# Fitting an antibody to a charged loop

A loop that puts an arginine, two aspartates and a phenylalanine within a few residues poses a chemical problem. Charges that leave water need replacement partners, while the aromatic ring beside them suits nonpolar company. This is the site that our antibody Fv faces on a dinitrogenase iron-molybdenum cofactor biosynthesis domain-containing protein from Thermococcaceae.

The target sequence: MHIVVATTRGGLDDFVSQHFGRAQTFTVVDVDESGNITDVRVVPNPAHSAPRAAGIQAAQFCIDNGANAVIAGTFGPNASQVLQTAGIKFISVPPMMTVEQAIKTFLHEEL

The starting Fv: VH: QVQLQESGPGLVAPSQSLSITCTVSGFSITNKDINWVRQPPGKGLEWLGMIINEFQPSYNSALKSRLSISKDNSKSQVFLKMNSLHTDDTARYYCARQRRAGLLYWGQGTTVTVSS VL: DIVLTQSPASLSASVGETVTITCRASGNIDNKLAWYQQKQGKSPQLLVYYASRLADGVPSRFSGSGSGTQYSLKINSLQPDDFGSYYCQHSYNQPSTFGGGTKLEIK

The predicted pose of the binder on its target:
């Protein structure tokens, strides 16, 4: 399972970014069938500097990278629509939640 | 109990390389954010770089051409290598773990002196 | 690269006084600012993370504040143990830069 989390610095120890579309990076977390984290990658968000439609571009980037779920503080209506149409689950989390905490909370609720 | 401990060469000649090992206990370093920071005598802190995934180290922009950071998760070790040493590289070298937008756990540091 | 400008570079104060140290970022760092205390000959210790959250075990006389590009560390009722050097650092992106430091000396 590929879970994509909006971040700035990135990694499990970083906080989830408040806004999905213009996040500086995405932290891509791979999780096995037992719920164990098997890999953590930090990739630049190409939509961060987009002149327009950053939310749509960020959502499309997540689709193209095979995301099963996406986590951020908030999602705009355009990003939400693209993710929903693609069948990708997207989850808003409260401020001050680390990537690791968000992944664990998501996995607990899905299992 | 979390502990990071740096081990380095002490004294190194100019133009040579230094290698420092950060040995970690109390948590798994796998996919964790480990950083290197140095401090020249009487001066401030300088971030050198970091590693999370063994394939994605990041470096200080000014030192990038001379730095290499790697890790061995099974040995709980993170490595710093710096090539082409100058006397200005004389400093105390620290490894530290990043958590929640801060370097929460620091090693004691190891002093490296670059001198003829 | 984001540059942190820390001021003052040095500060003299008496026990019981209140002091404020400032850190200005050259770009928005989204509250991903930490403050460290370093006593001479020791490793830095985290005081504040995420601009305003105290690290575990840090006395409540320390407080962090700010947002965007402007941040401050305030120390109320200075104790003898509070003298040393203080650094700000951002972890917004890479490189993760430090401020130049503030040396806090007893008057």
């Amino acid at each position: 399972m590929h879970i994509v989390v909006a971040t700035t610095r990135g990694g499990l120890d970083d906080f989830v970014s408040q806004h999905f579309g213009r996040a500086q990076t995405f932290t891509v977390v791979d999780v096995d069938e037992s719920g164990n984290i098997t890999d953590v990658r930090v990739v630049p968000n190409p939509a961060h500097s987009a002149p327009r439609a950053a939310g749509i571009q960020a959502a499309q980037f997540c689709i193209d990278n095979g995301a099963n779920a996406v986590i951020a503080g908030t999602f705009g209506p355009n990003a939400s629509q693209v993710l929903q149409t693609a069948g990708i689950k997207f989850i808003s989390v409260p401020p001050m939640m680390t990537v690791e905490q968000a992944i664990k909370t998501f996995l607990h609720e899905e299992l | 109990q979390v502990q990071l401990q740096e081990s380095g060469p002490g004294l190194v000649a100019p133009s040579q390389s230094l290698s420092i090992t950060c040995t970690v206990s109390g948590f798994s370093i796998t996919n964790k954010d480990i950083n290197w920071v140095r401090q020249p005598p009487g001066k401030g802190l300088e971030w050198l770089g970091m590693i999370i995934n063994e394939f994605q180290p990041s470096y200080n922009s000014a030192l990038k051409s001379r730095l290499s950071i790697s890790k061995d998760n099974s040995k709980s070790q993170v490595f710093l290598k710096m090539n082409s040493l100058h006397t200005d590289d004389t400093a105390r070298y620290y490894c530290a773990r990043q958590r929640r937008a801060g370097l929460l756990y620091w090693g004691q540091g190891t002093t490296v002196t670059v001198s003829s | 690269d984001i540059v942190l400008t820390q001021s003052p570079a040095s500060l003299s104060a008496s026990v019981g006084e209140t002091v404020t140290i400032t850190c200005r970022a050259s770009g928005n760092i989204d509250n991903k600012l930490a403050w460290y205390q370093q006593k001479q000959g020791k490793s830095p210790q985290l005081l504040v993370y995420y601009a305003s959250r105290l690290a575990d075990g840090v006395p409540s006389r320390f407080s962090g504040s700010g947002s965007g590009t402007q941040y401050s560390l305030k120390i109320n009722s200075l104790q003898p143990d509070d003298f040393g050097s203080y650094y700000c650092q951002h972890s917004y992106n890479q490189p993760s830069t430090f401020g130049g430091g503030t040396k806090l000396e007893i008057k």

HC and LC mark the antibody's heavy and light chains, each numbered sequentially, and residues without a chain label belong to the target. Every structure and outcome here comes from a computer model, not from an experiment. Each step mutates the reference, the best design so far.

## CDR-L3 and the surrounding loops

Step 1 combines LC p.Ser91Glu and LC p.Tyr92Thr, and predicted affinity falls sharply. In the reference, LC Ser91 grazes Thr8 and Arg9, while LC Tyr92 lies against Thr8 and Gln24, hydrogen bonds to Gln24, and uses its backbone to bond with Thr8 and Arg9. The variant has no reliable pose, so lost ring packing and a crowded glutamate are only possible causes.

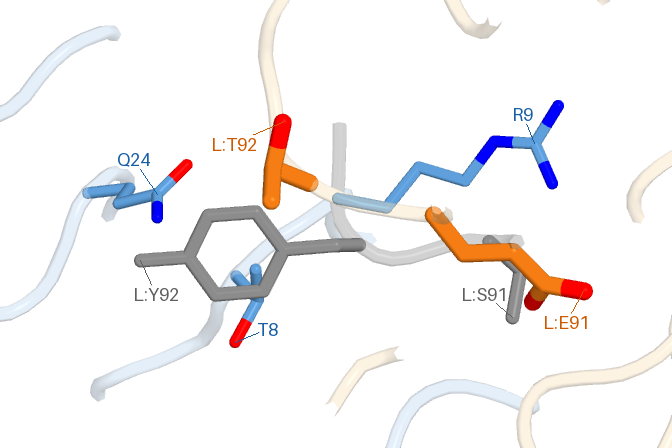
LC p.Ser91Glu and LC p.Tyr92Thr near Thr8, Arg9 and Gln24, with old side chains gray, new ones orange and target residues blue. Only one of the repeated predictions is pictured each time, with dashes for its possible hydrogen bonds; some don't hold up in repeat predictions, and the text doesn't count them.

In step 2, HC p.Asn35Ile, LC p.Tyr50Phe and LC p.Tyr92Arg are strongly disfavored by the calculation. HC Asn35 normally hydrogen bonds to Arg9, which an isoleucine side chain cannot do, and LC Tyr50 rests on Phe15 and Met96. The model cannot place this variant confidently, and blame stays shared.

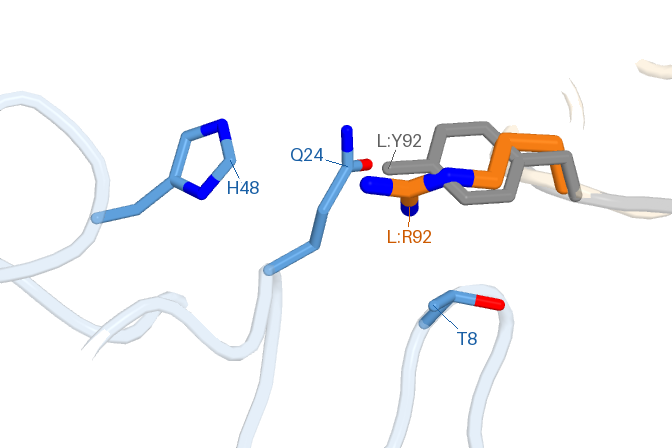
LC p.Tyr92Arg laid onto the reference pose, with Thr8, Gln24 and His48.

Step 3 brings HC p.Arg97Lys, HC p.Arg99Tyr and LC p.Tyr50Ser, a set predicted to be highly damaging. The original CDR-H3 arginines form salt bridges with Asp13. Disturbing them while shrinking the cover over Phe15 may cost too much, though no dependable pose confirms it.

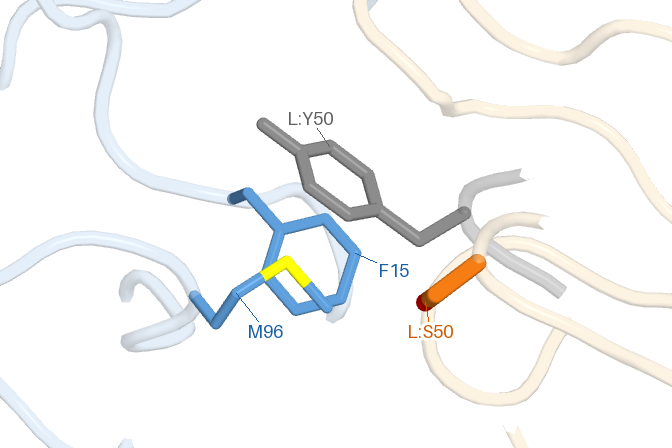
LC p.Tyr50Ser beside Phe15 and Met96.

With HC p.Asn31Glu, HC p.Ile52Leu and LC p.Tyr50Asn, step 4 is predicted to bind far more weakly. HC Asn31 sits against Val40, and HC Ile52 skims Gly10, Gly11, Val40 and Val42. Added charge or altered branching could fit poorly on this uncharged patch, but the new pose is uncertain.

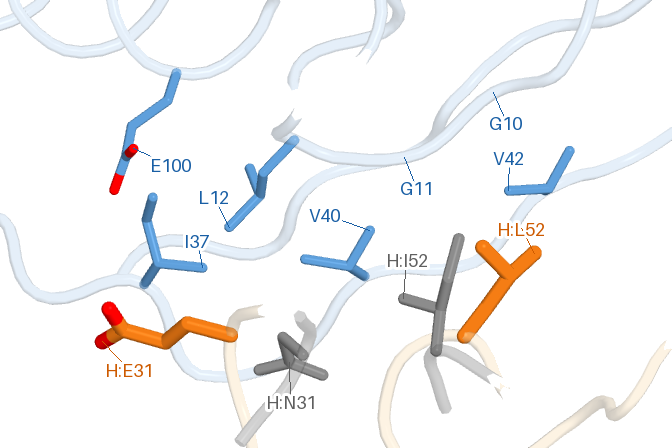
HC p.Asn31Glu and HC p.Ile52Leu laid onto the reference pose, near Gly10, Gly11, Val40 and Val42.

Step 5 makes only LC p.Ser91Thr, which is predicted to be severely deleterious. Serine makes just glancing contact with Thr8 and Arg9, yet an extra methyl group leaves no trustworthy pose. Space here is probably tight, which would also fit step 1. The starting design remains the reference.

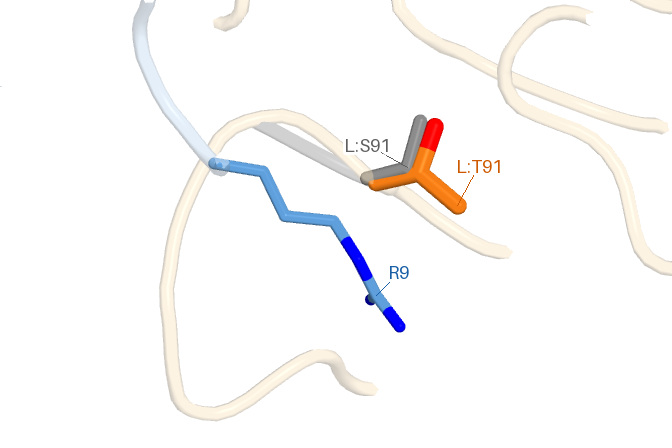
LC p.Ser91Thr next to Arg9.

Step 6 pairs HC p.Lys32Arg with LC p.Tyr92Phe, and predicted affinity rises. Where lysine only brushed Asp13, HC Arg32 forms salt bridges with Asp13 and Glu100, plausibly because its broad guanidinium group can span these carboxylates. LC Phe92 gives up the hydrogen bond to Gln24 but keeps the packing and backbone bonds. The pair shares the credit and enters the reference.

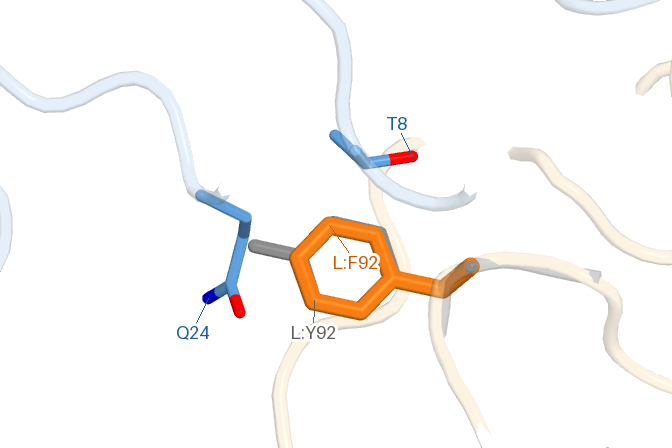
LC p.Tyr92Phe against Thr8 and Gln24.

In step 7, LC p.Gln94Asn is predicted to be beneficial. Glutamine hardly reaches Arg9, whereas asparagine settles against it, suggesting that the shorter amide fits this space better. It is carried forward.

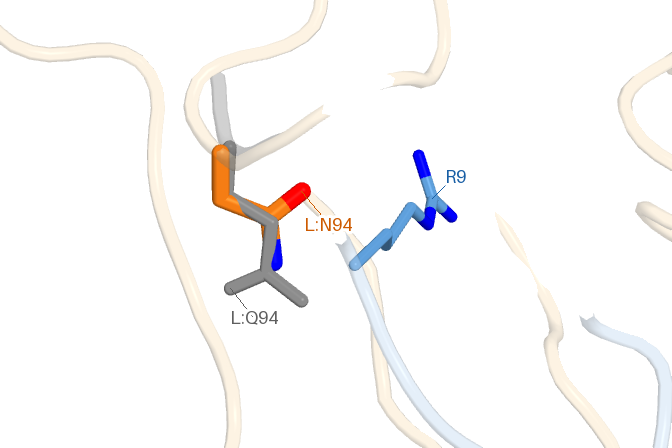
LC p.Gln94Asn beside Arg9.

## CDR-H1 and the aspartates

Step 8, HC p.Thr30Ile, is disfavored by the calculation. Neither side chain holds a steady contact with the target, so the contacts do not explain the result. The reference keeps its threonine.

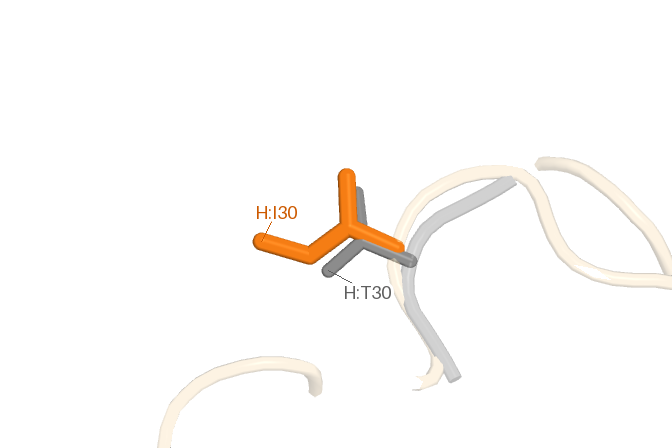
HC p.Thr30Ile, with no target residue close enough to draw.

Step 9 introduces HC p.Arg32Tyr and HC p.Arg100Gly, and the design is predicted to bind more weakly. HC Tyr32 touches Leu12 and hydrogen bonds to Glu100, but cannot form salt bridges. HC Gly100 keeps the backbone bond to Asp13 while losing contact with Phe15 and Thr98, and HC Asp33 loses its salt bridge with Arg9. These losses apparently outweigh the new contacts.

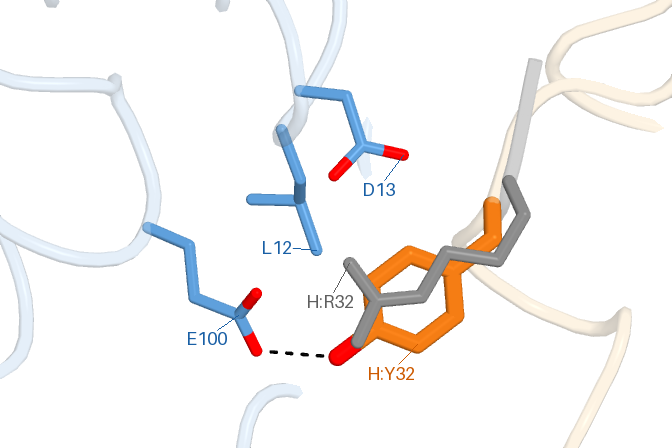
HC p.Arg32Tyr among Leu12, Asp13 and Glu100.

For step 10, HC p.Asn53Tyr and LC p.Lys32Trp, predicted affinity drops steeply. HC Asn53 hydrogen bonds to Asp39 and the Val40 backbone, while LC Lys32 bonds to Thr8, pairs with Asp14 and touches Phe15. Bulky rings may be poor substitutes for these polar partners, but no credible pose emerges. The step 7 design stays in place.

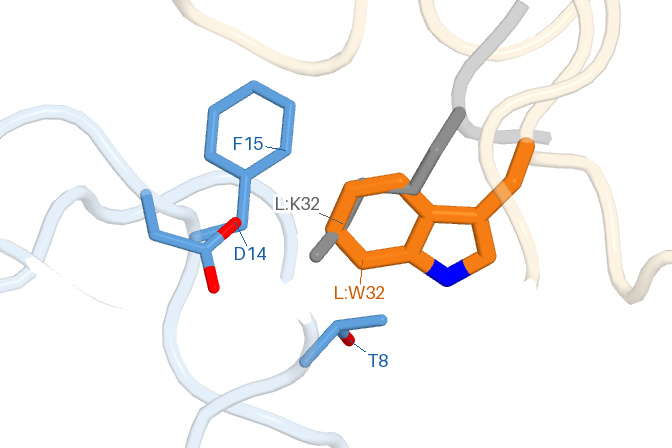
LC p.Lys32Trp near Thr8, Asp14 and Phe15.

## CDR-H2, the strand and the neighboring loop

Step 11 joins HC p.Thr30Ile, HC p.Gln56Tyr and HC p.Pro57Lys, and is strongly favored by the calculation. HC Gln56 bonded to the Val42 backbone; tyrosine instead lies against Val42 and hydrogen bonds to the Arg9 backbone, linking strand and loop. HC Phe55 also gains contact with Arg41.

HC Ile30 and HC Lys57 make no lasting target contact, although removing proline may let CDR-H2 relax. Since isoleucine alone was disfavored in step 8, the gain probably comes from CDR-H2. All three mutations join the reference.

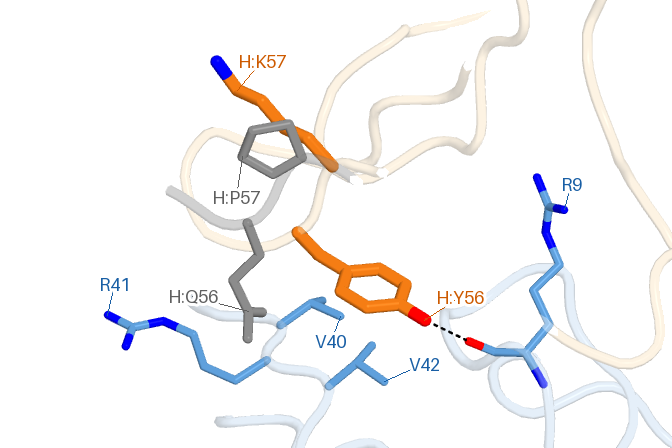
HC p.Gln56Tyr and HC p.Pro57Lys with Arg9, Val40, Arg41 and Val42.

In step 12, HC p.Arg32Met and HC p.Tyr56Thr are predicted to be deleterious. Methionine is uncharged and merely grazes Asp13. Threonine touches Val42 and bonds to its backbone, but the link to Arg9 is gone. HC Met50 also leaves Arg9, and HC Asp33 loses its backbone bond to Asp13. Either mutation could be responsible.

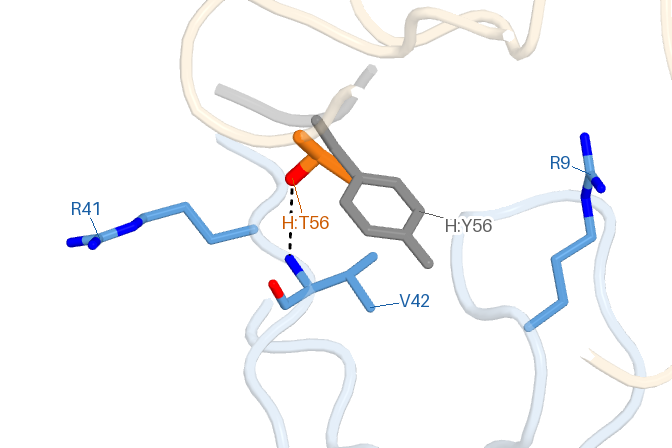
HC p.Tyr56Thr near Arg9, Arg41 and Val42.

Step 13 tries HC p.Ala101Lys with LC p.Phe92Tyr, and is predicted to bind much more weakly. HC Ala101 simply touched Phe15; lysine also bonds to Thr8 and pairs with Asp14, while LC Lys32 loses those very interactions. LC Tyr92 regains its bond to Gln24, and HC Gln98 slips off Arg9. The new lysine seems to displace an existing partner, though its effect is not isolated.

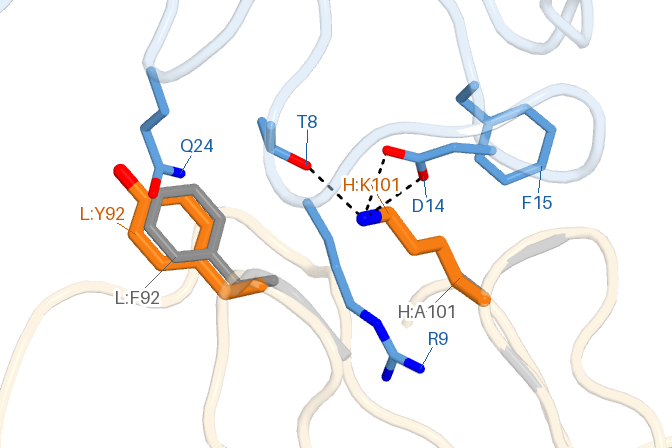
LC p.Phe92Tyr and HC p.Ala101Lys with Thr8, Arg9, Asp14, Phe15 and Gln24.

Step 14, HC p.Arg32Lys plus HC p.Tyr56Asn, is heavily disfavored by the calculation. Lysine keeps the charge but only skims Asp13 and Glu100. Asparagine contacts Arg41 and Val42 and bonds to the strand's backbone, yet HC positions 56 and 50 no longer engage Arg9. Extra strand contacts do not appear to make up for these losses.

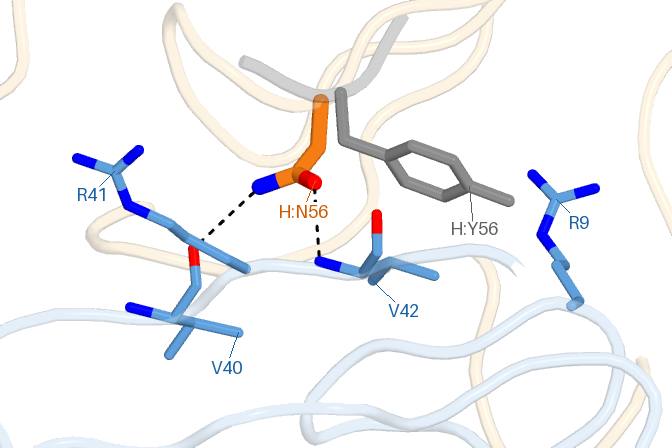
HC p.Tyr56Asn with Arg9, Val40, Arg41 and Val42.

## Around Asp13 and Phe15

Step 15 combines HC p.Arg32Tyr and HC p.Arg99Asn, and predicted affinity falls. Tyrosine again trades salt bridges for contact with Leu12 and a hydrogen bond to Glu100. HC Asn99 scarcely meets Asp13, which arginine lay against, and HC Gln98 loses Arg9. The echo of step 9 points toward HC position 32 without proving it.

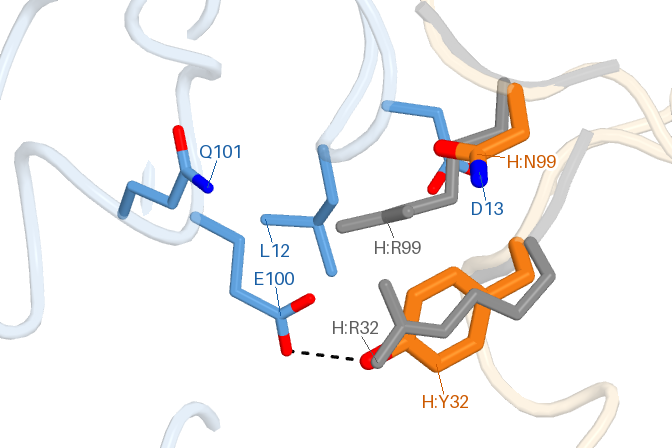
HC p.Arg32Tyr and HC p.Arg99Asn near Leu12, Asp13, Glu100 and Gln101.

In step 16, HC p.Asp33Asn, HC p.Asn35Pro and LC p.Tyr50Leu are predicted to be very damaging. The HC mutations remove a salt-bridge partner and a hydrogen-bond partner of Arg9, and proline may distort the backbone too. With no convincing pose, this remains an inference.

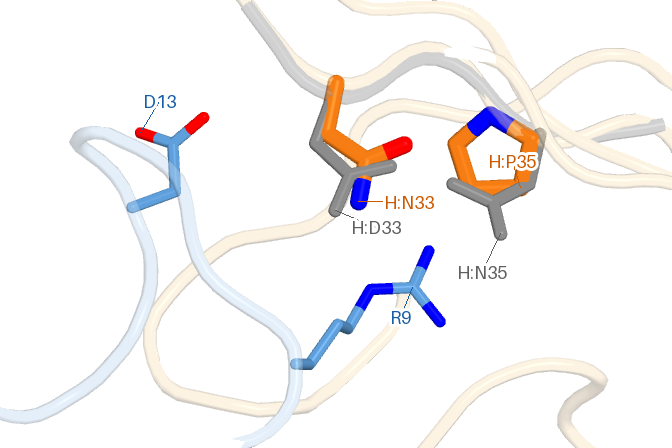
HC p.Asp33Asn and HC p.Asn35Pro laid onto the reference pose, with Arg9 and Asp13.

Step 17 makes LC p.Tyr50Val alone, and it is predicted to be neutral. Valine contacts Phe15 and Met96 as tyrosine does, so a ring seems unnecessary. The earlier losses involving this position may therefore owe more to the accompanying mutations. The reference is unchanged.

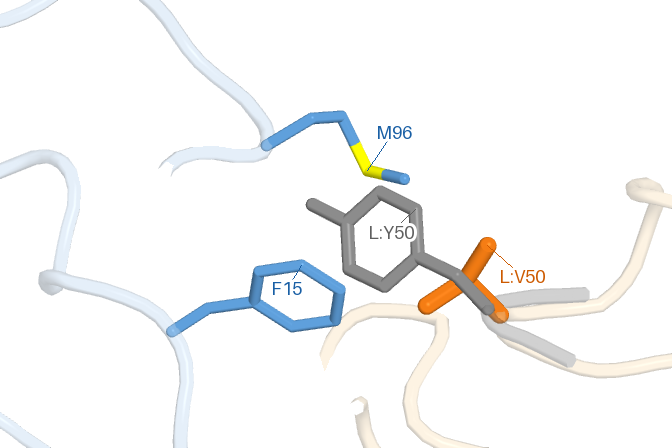
LC p.Tyr50Val against Phe15 and Met96.

Step 18, HC p.Arg99Glu, is predicted to be tolerated, with about the same computed affinity. Glutamate puts a like charge near Asp13, normally a liability. However, HC Arg99 in this reference touches Asp13 without a salt bridge, so there may be little to lose. The mutation is not kept.

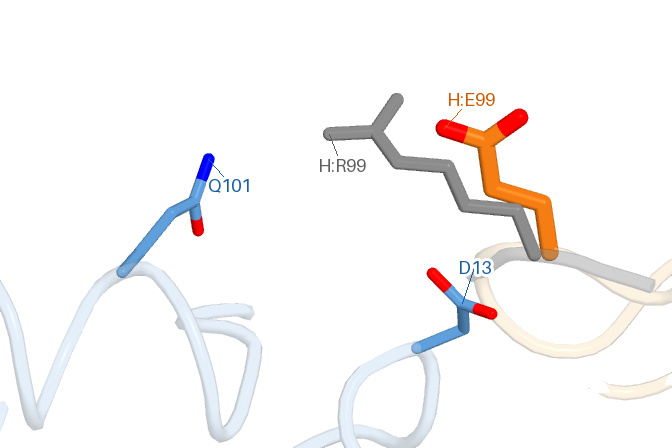
HC p.Arg99Glu near Asp13 and Gln101.

## What the target asks of a binder

The best design overall comes from step 11 and is predicted to bind far more tightly than the start, with a confidently modelled interface. It carries HC p.Thr30Ile, HC p.Lys32Arg, HC p.Gln56Tyr, HC p.Pro57Lys, LC p.Tyr92Phe and LC p.Gln94Asn.

Its sequence: VH: QVQLQESGPGLVAPSQSLSITCTVSGFSIINRDINWVRQPPGKGLEWLGMIINEFYKSYNSALKSRLSISKDNSKSQVFLKMNSLHTDDTARYYCARQRRAGLLYWGQGTTVTVSS VL: DIVLTQSPASLSASVGETVTITCRASGNIDNKLAWYQQKQGKSPQLLVYYASRLADGVPSRFSGSGSGTQYSLKINSLQPDDFGSYYCQHSFNNPSTFGGGTKLEIK

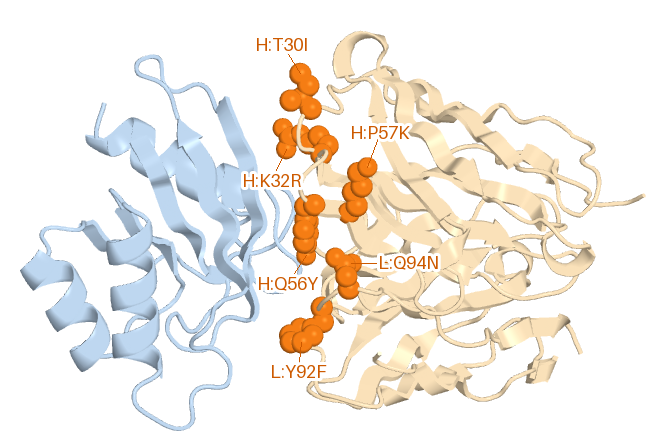
The whole final complex, with the target pale blue, the binder pale orange and side chains that differ from the start as orange spheres.

The predictions favor surrounding Arg9 with a carboxylate at HC position 33 and short amides at HC 35 and LC 94, the last of which hydrogen bonds to it in the final model. They favor arginines at HC 32 and HC 97 for Asp13, with the former also reaching Glu100, and lysine at LC 32 for Asp14.

Rings suit HC 56, where tyrosine links Val42 to the Arg9 backbone, and LC 92, against Thr8 and Gln24. Phe15 is covered by HC Arg100, HC Ala101 and LC position 50, where valine serves as well as tyrosine. HC 99 accepts even a reversed charge.

The calculation argues against enlarging LC Ser91. More tentatively, since the evidence comes from combined mutations, it argues against replacing HC Arg32 or HC Tyr56, stripping Arg9 of its polar partners, or adding a lysine that competes for Asp14.